Tuning a minibinder against a B box-type domain-containing protein

The site on this B box-type domain-containing protein from Thermoprotei mixes small hydrophobic side chains and aromatic rings with charges of both signs, spread over helix, strand and loop. A binder has to cover the greasy parts without stranding polar groups away from water.

The target sequence is: MAFKTRLCDICESRPAVLKCPSCGRWVCEEDFDYSKNLCVVCASTLCEICGLRPSIGYCRVCGRVGCEECLIQESTVSYVCRECAERLGLRLNSKRYRFRLK

The starting minibinder, 83 residues long, is: NKKLLKRKKFKKKAKKLMKKILKFLEKKVEDPFTEEEAEMLYDMILEKFPTIRQAEIFLEIHFNIQFKDYPELRKEFKEFMKQ

The two are predicted to dock like this:
Amino acid sequence: MAFKTRLCDICESRPAVLKCPSCGRWVCEEDFDYSKNLCVVCASTLCEICGLRPSIGYCRVCGRVGCEECLIQESTVSYVCRECAERLGLRLNSKRYRFRLK
Amino acid sequence: NKKLLKRKKFKKKAKKLMKKILKFLEKKVEDPFTEEEAEMLYDMILEKFPTIRQAEIFLEIHFNIQFKDYPELRKEFKEFMKQ
């Protein structure tokens, strides 16, 4: 099947051979972190709060990147971590702010 | 101090680039970025990612987009990350 001959989504030069289980991108062997079983982007942006899951964004208050369990979405494009929201007395519980491409 | 001047010049360029990113994304989002949110996002990207392509992939994940669909924005982002 010819559709599997596409180039790595990161380097854009080598054949893609592995799919990142977190972001779904197909990458070459050099752009996959085998110890973490993630592409190098997801592996380099593991949640700085829990260390368990890849980040989906960053806290606007402390700047740490965080996963969907550790960040509370504040708007379409901003998040606050659980610790910062509690310290600042913020009431953030909405999940409606994810957007879709058109 | 030359570090301060270099930092000011960099911040000005980053704001311009993030405004262009936000302009393309406004068709896809309910709320626009504030300038403060854009500046913080850009500072984080420059701190965390050693290559332009890794920064692009992170933004694609965060905004659920593909930069290949926005070639002019991608070109400007690449040029900015090279200095």

All structures and changes in binding described here are computed, not measured. Each step makes one or two swaps in the incumbent, the best design so far.

Step 1. Glu60Asp with Phe63Glu: a far worse predicted binder. On the incumbent's third helix, Glu60 forms a salt bridge with target Arg25, and Phe63 rests against target Val77. The variant cannot be placed reliably, so its contacts are unknown. Aspartate shortens the reach to the arginine, and glutamate puts a charge where a ring covered a hydrophobic side chain; either could be costly.

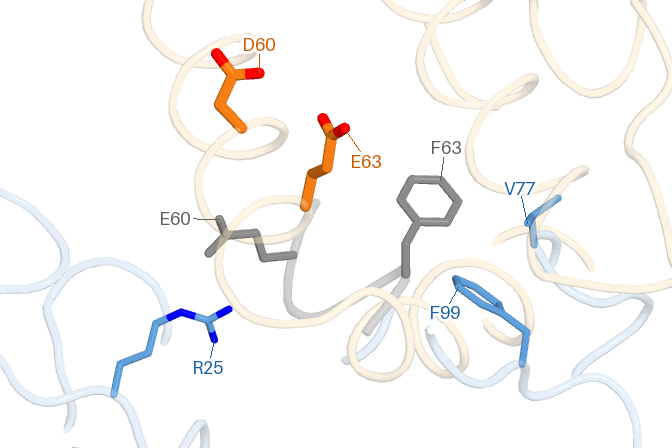
Phe63Glu and Glu60Asp are laid onto the earlier pose, with old side chains in gray, new ones in orange and target Arg25, Val77 and Phe99 in blue. Here and below, any dashes link polar atoms that lie close in one sampled model; the text goes by what most predictions agree on, which may be fewer bonds.

Step 2. Following Leu25Ile and Gln54Tyr, the binder is predicted to hold the target more weakly. Binder Leu25 has no steady target contact, while Gln54 lies against target Val41. No dependable pose emerges. Tyrosine may be too bulky there, or the β-branched isoleucine may unsettle the first helix, but the effects cannot be separated.

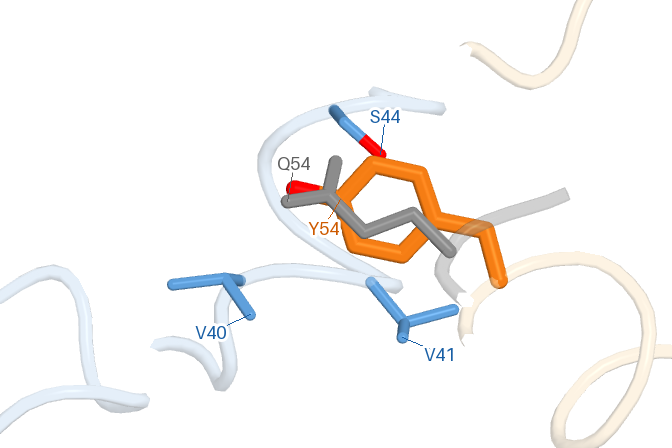
Gln54Tyr is shown with target Val40, Val41 and Ser44.

Step 3. The Asp31Met variant, set against the incumbent, is judged about equivalent in predicted binding. The binder's loop aspartate only grazes target Ser75, Thr76 and Tyr97, whereas methionine settles against Tyr97. Binder Arg53 also gains a hydrogen bond to the backbone of target Ile10. These additions bring no evident benefit, and the swap is not kept.

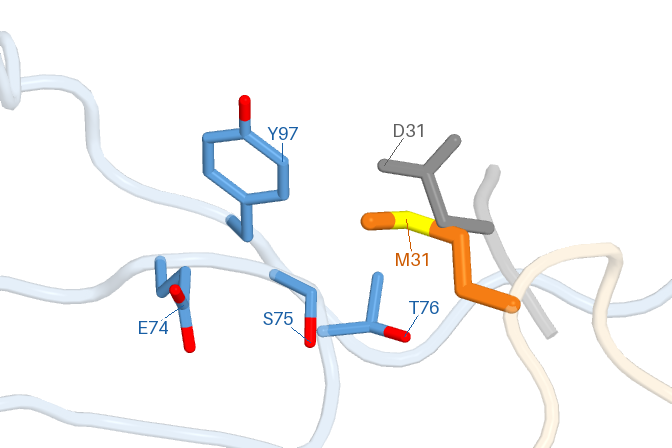
Asp31Met is shown with target Glu74, Ser75, Thr76 and Tyr97.

Step 4. Relative to the incumbent, Met40Gln makes the modelled interaction neither clearly stronger nor weaker. Met40, on the binder's second helix, lies against target Tyr58 and Arg60; the similarly sized but polar glutamine just brushes Tyr58. Binder Glu60 gains packing against target Arg25, which may offset the loss. Methionine stays.

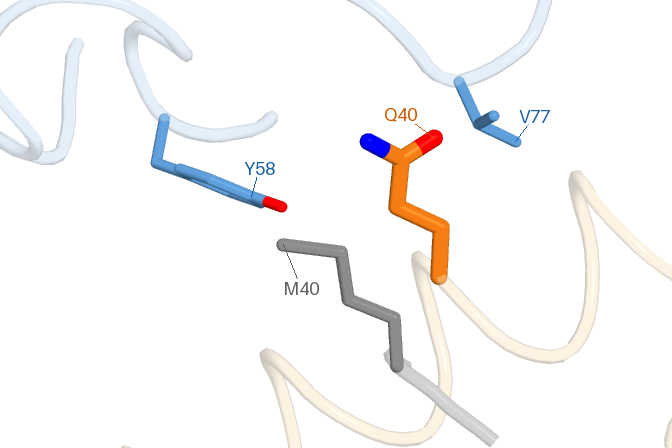
Met40Gln is shown with target Tyr58 and Val77, the old binder laid onto the new pose.

Step 5. Following Glu30Asp and Asp31His, the target is expected to be bound about as well as by the incumbent. Shortening binder residue 30 removes its glancing contact with target Thr76 and Tyr97, while His31 leans on target Val77. Binder Arg53 adds a hydrogen bond to the backbone of target Ile10, and binder Glu60 packs against target Arg25. The loop seems tolerant, but neither swap is retained.

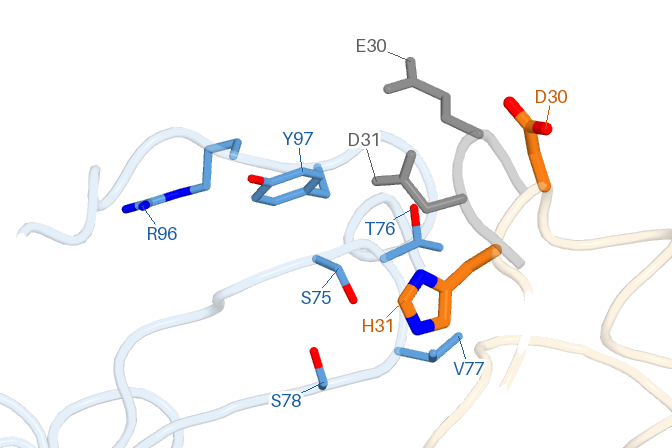
Asp31His and Glu30Asp are shown with target residues including Thr76, Val77 and Tyr97.

Step 6. Val29Ser with Leu41Ile: essentially no change in predicted binding. Binder residue 29 trades target Thr76 for Phe99. Binder Ile41 preserves leucine's packing and backbone hydrogen bond with target Tyr58 and also reaches Val77, consistent with a conservative hydrophobic exchange. The incumbent stands.

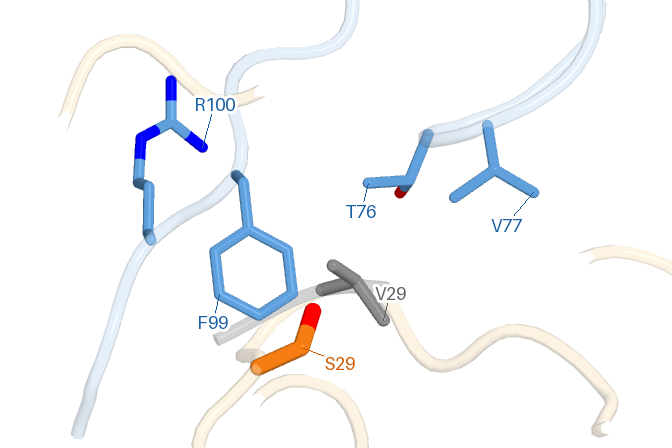
Val29Ser is shown with target Thr76, Val77, Phe99 and Arg100.

Step 7. Following Val29Ser and Phe58Leu, the design is predicted to bind about as strongly as before. Binder Ser29 again meets target Phe99, and residue 58 moves from target Gly57 to Thr45 as the pose shifts. Binder Glu26 gains a backbone hydrogen bond to target Lys102, and Glu30 packs against target Arg100 and pairs with its main chain. Against that, binder Lys48 and Arg74 lose their salt bridges to target Glu48 and Glu12, and binder Phe49 leaves target Thr45. Gains and losses plausibly cancel, and the swaps are dropped.

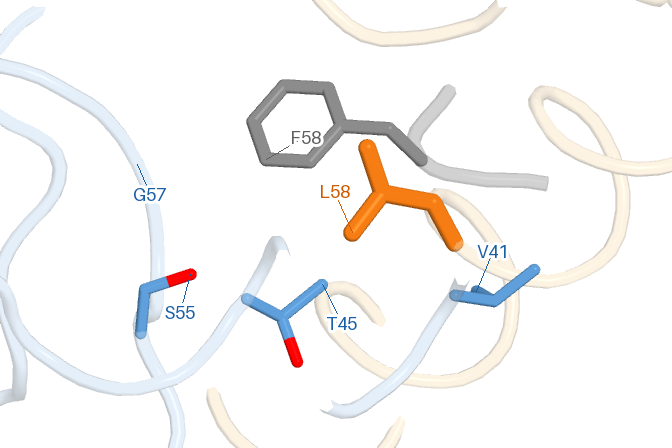
Phe58Leu is shown with target Val41, Thr45, Ser55 and Gly57.

Step 8. The variant carrying Lys28Thr and Arg53Tyr is compared with the incumbent, and its computed binding is worse. Binder Lys28 only skims the target's C-terminal residues. Arg53 does much more, hydrogen bonding to the backbone of target Asp9, lying along Ile10 and pairing with Glu12. The variant has no trustworthy pose. Tyrosine cannot supply that salt bridge, making it the likelier culprit, though it is not tested alone.

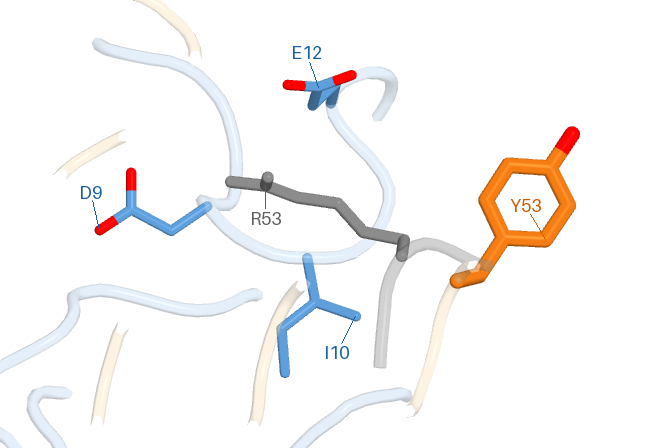
Arg53Tyr is laid onto the earlier pose beside target Asp9, Ile10 and Glu12.

Step 9. Relative to the incumbent, Lys28Gly with Ile61Val weakens the predicted interaction. Binder Ile61 sits against target Cys23, and valine, one carbon smaller, may fall short of it. Glycine replaces a lysine with little target contact but could fray the binder's first helix. Without a reliable pose, both explanations remain open.

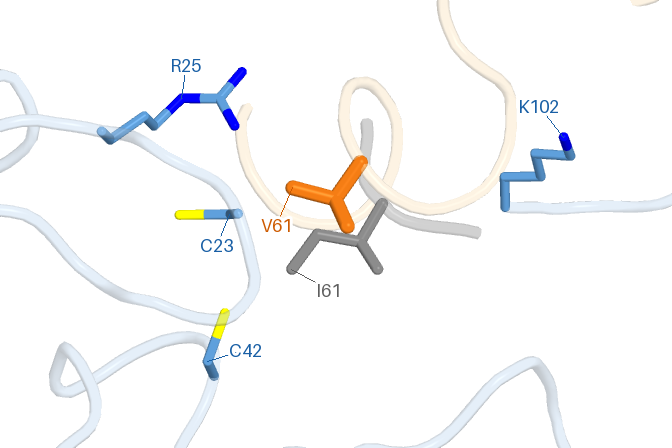
Ile61Val is shown with target Cys23, Arg25, Cys42 and Lys102.

Step 10. Following Glu30Ser and Arg53Thr, the target is expected to be bound less well than by the incumbent. The variant's placement is uncertain. Binder Glu30 has little contact to lose, whereas threonine has neither the length nor the charge that Arg53 offers target Glu12. Both replacements of this arginine accompany a decline, which suggests it matters, although each comes with a second swap.

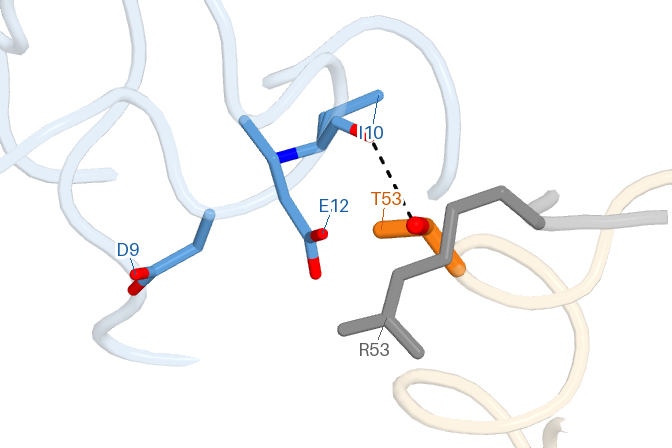
Arg53Thr is shown with target Asp9, Ile10 and Glu12.

Step 11. Ile57Asp: a worse binder in the prediction. Binder Ile57 nestles against target Arg25 and Val41. Aspartate might in principle pair with the arginine, but no convincing pose results. The likely cost is lost hydrophobic packing, together with stripping water from a carboxylate beside the valine.

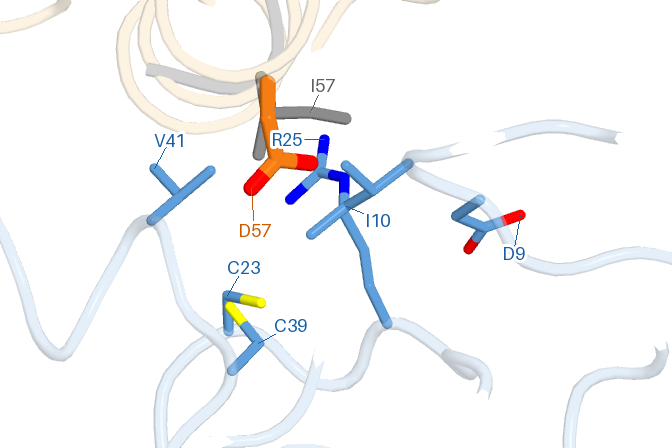
Ile57Asp is laid onto the earlier pose among target residues including Ile10, Cys23, Arg25 and Val41.

Step 12. Following Ile57Trp, the binder is modelled as binding more weakly. Again there is no settled pose. Tryptophan is largely hydrophobic, so greasiness alone seems insufficient against target Arg25 and Val41. Taken with the aspartate result, this suggests a space suited to a nonpolar side chain of about isoleucine's size and shape.

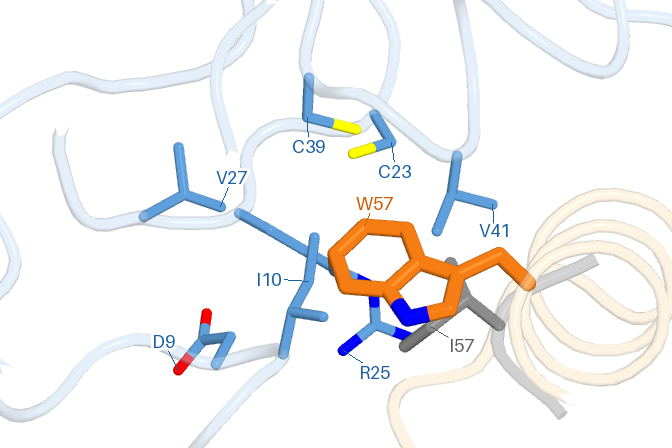
Ile57Trp is shown among target residues including Ile10, Arg25, Val27 and Val41.

Step 13. The Leu41Gln variant is weighed against the incumbent, and its predicted binding comes out about equal. Binder Leu41 packs against target Tyr58 and makes a backbone hydrogen bond to it; glutamine keeps only a light touch on Tyr58 and Val77. The contacts do not explain why this costs so little. The starting design remains the incumbent.

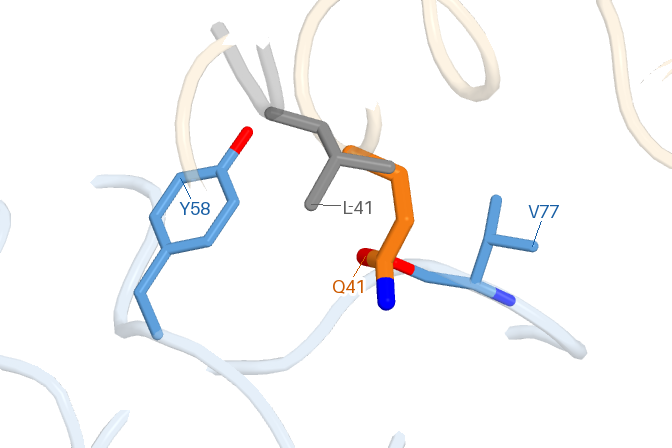
Leu41Gln is shown with target Tyr58 and Val77.

Step 14. Relative to the incumbent, Glu60Val makes the predicted interaction stronger. Valine gives up the salt bridge to target Arg25 and scarcely reaches it, and binder Arg74 loses its bridge to target Glu12. The pose shifts, so that binder Glu26 makes a backbone hydrogen bond to target Lys102, while binder Glu30 packs against target Arg100 and bonds to it main chain to main chain. The benefit may come from this reseating, although similar gains in step 7, with more losses, left things level. Val60 is carried forward in the new incumbent.

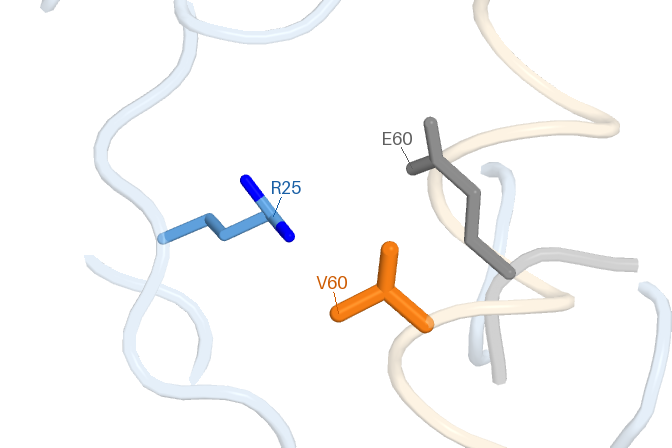
Glu60Val is shown with target Arg25.

Step 15. Following Glu37Trp and Gln66Lys, the target is expected to be bound far less well than by the new incumbent. In the shifted pose, binder Glu37 hardly meets target Ser75 and Val77. Binder Gln66, however, hydrogen bonds to target Gln73, Tyr79 and the backbone of Thr76, and rests on Phe99. Lysine adds a charge and cannot accept hydrogen bonds as an amide does, so it may break this network. The variant cannot be placed with confidence, and tryptophan's bulk could also contribute.

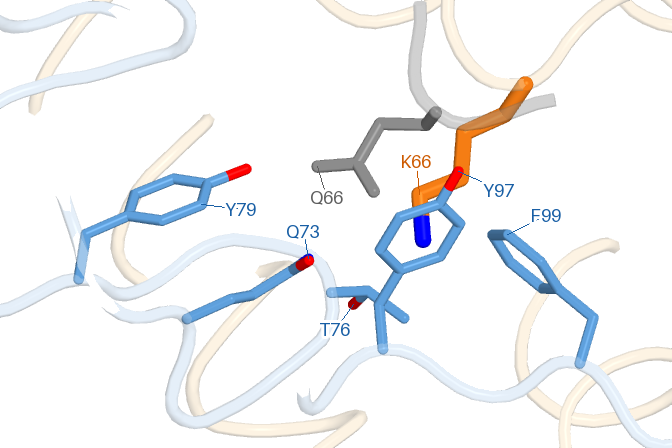
Gln66Lys is laid onto the earlier pose beside target Gln73, Thr76, Tyr79, Tyr97 and Phe99.

Step 16. Lys28His with Glu37Trp: a far better predicted binder. Binder His28 keeps the main-chain hydrogen bond that lysine makes with target Lys102. Trp37 spreads over target Thr76, Val77 and Phe99, where glutamate made little contact. Binder Asp43 gains a hydrogen bond to target Tyr58, and binder Lys48 and Phe49 close onto target Ser44, while binder Gln66 leaves Phe99. Burial of the indole is an attractive explanation, but His28 may share the credit. Since tryptophan can be accommodated, Lys66 now looks the likelier problem in step 15. Both swaps are kept.

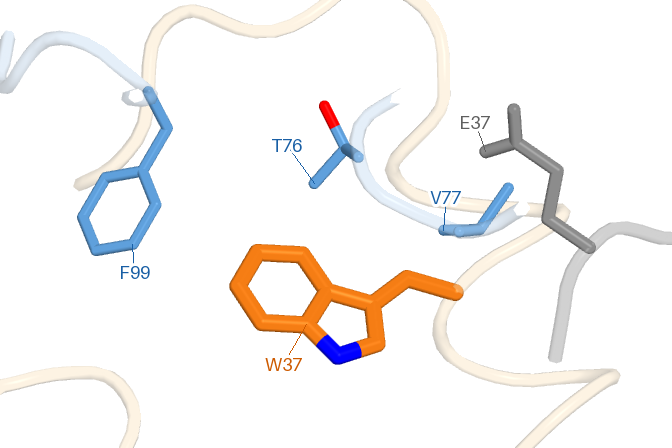
Glu37Trp is shown with target Thr76, Val77 and Phe99, the old binder laid onto the new pose.

The best design overall carries Lys28His, Glu37Trp and Glu60Val. It is predicted to bind far better than the start, with a confidently modelled interface.

Its sequence is: NKKLLKRKKFKKKAKKLMKKILKFLEKHVEDPFTEEWAEMLYDMILEKFPTIRQAEIFLVIHFNIQFKDYPELRKEFKEFMKQ

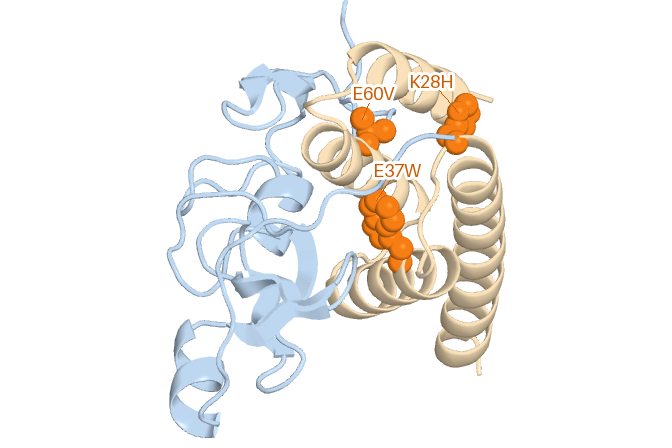
The whole final complex shows the target in pale blue and the binder in pale orange, with side chains that differ from the start as orange spheres.

The predictions favor a binder that covers the target's nonpolar patches with side chains of suitable size. Binder Ile57 fits against target Ile10, Arg25 and Val41, where both aspartate and tryptophan do worse. Binder position 37 has room for tryptophan over target Thr76, Val77 and Phe99, at least alongside His28 and Val60. Binder Met40 and Met44 cover target Tyr58, though positions 40 and 41, like loop positions 29 to 31, tolerate some change in the starting design.

Among polar contacts, the predictions appear to favor a long cation at binder position 53, facing target Glu12, an amide at binder position 66, and backbone hydrogen bonds from binder residues 26, 28 and 30 to the target's tail. They favor valine over glutamate at binder position 60, so a salt bridge is not always worth keeping. On the less certain evidence of paired swaps, they also argue against replacing binder Phe63 with an acid, enlarging Gln54 or trimming Ile61.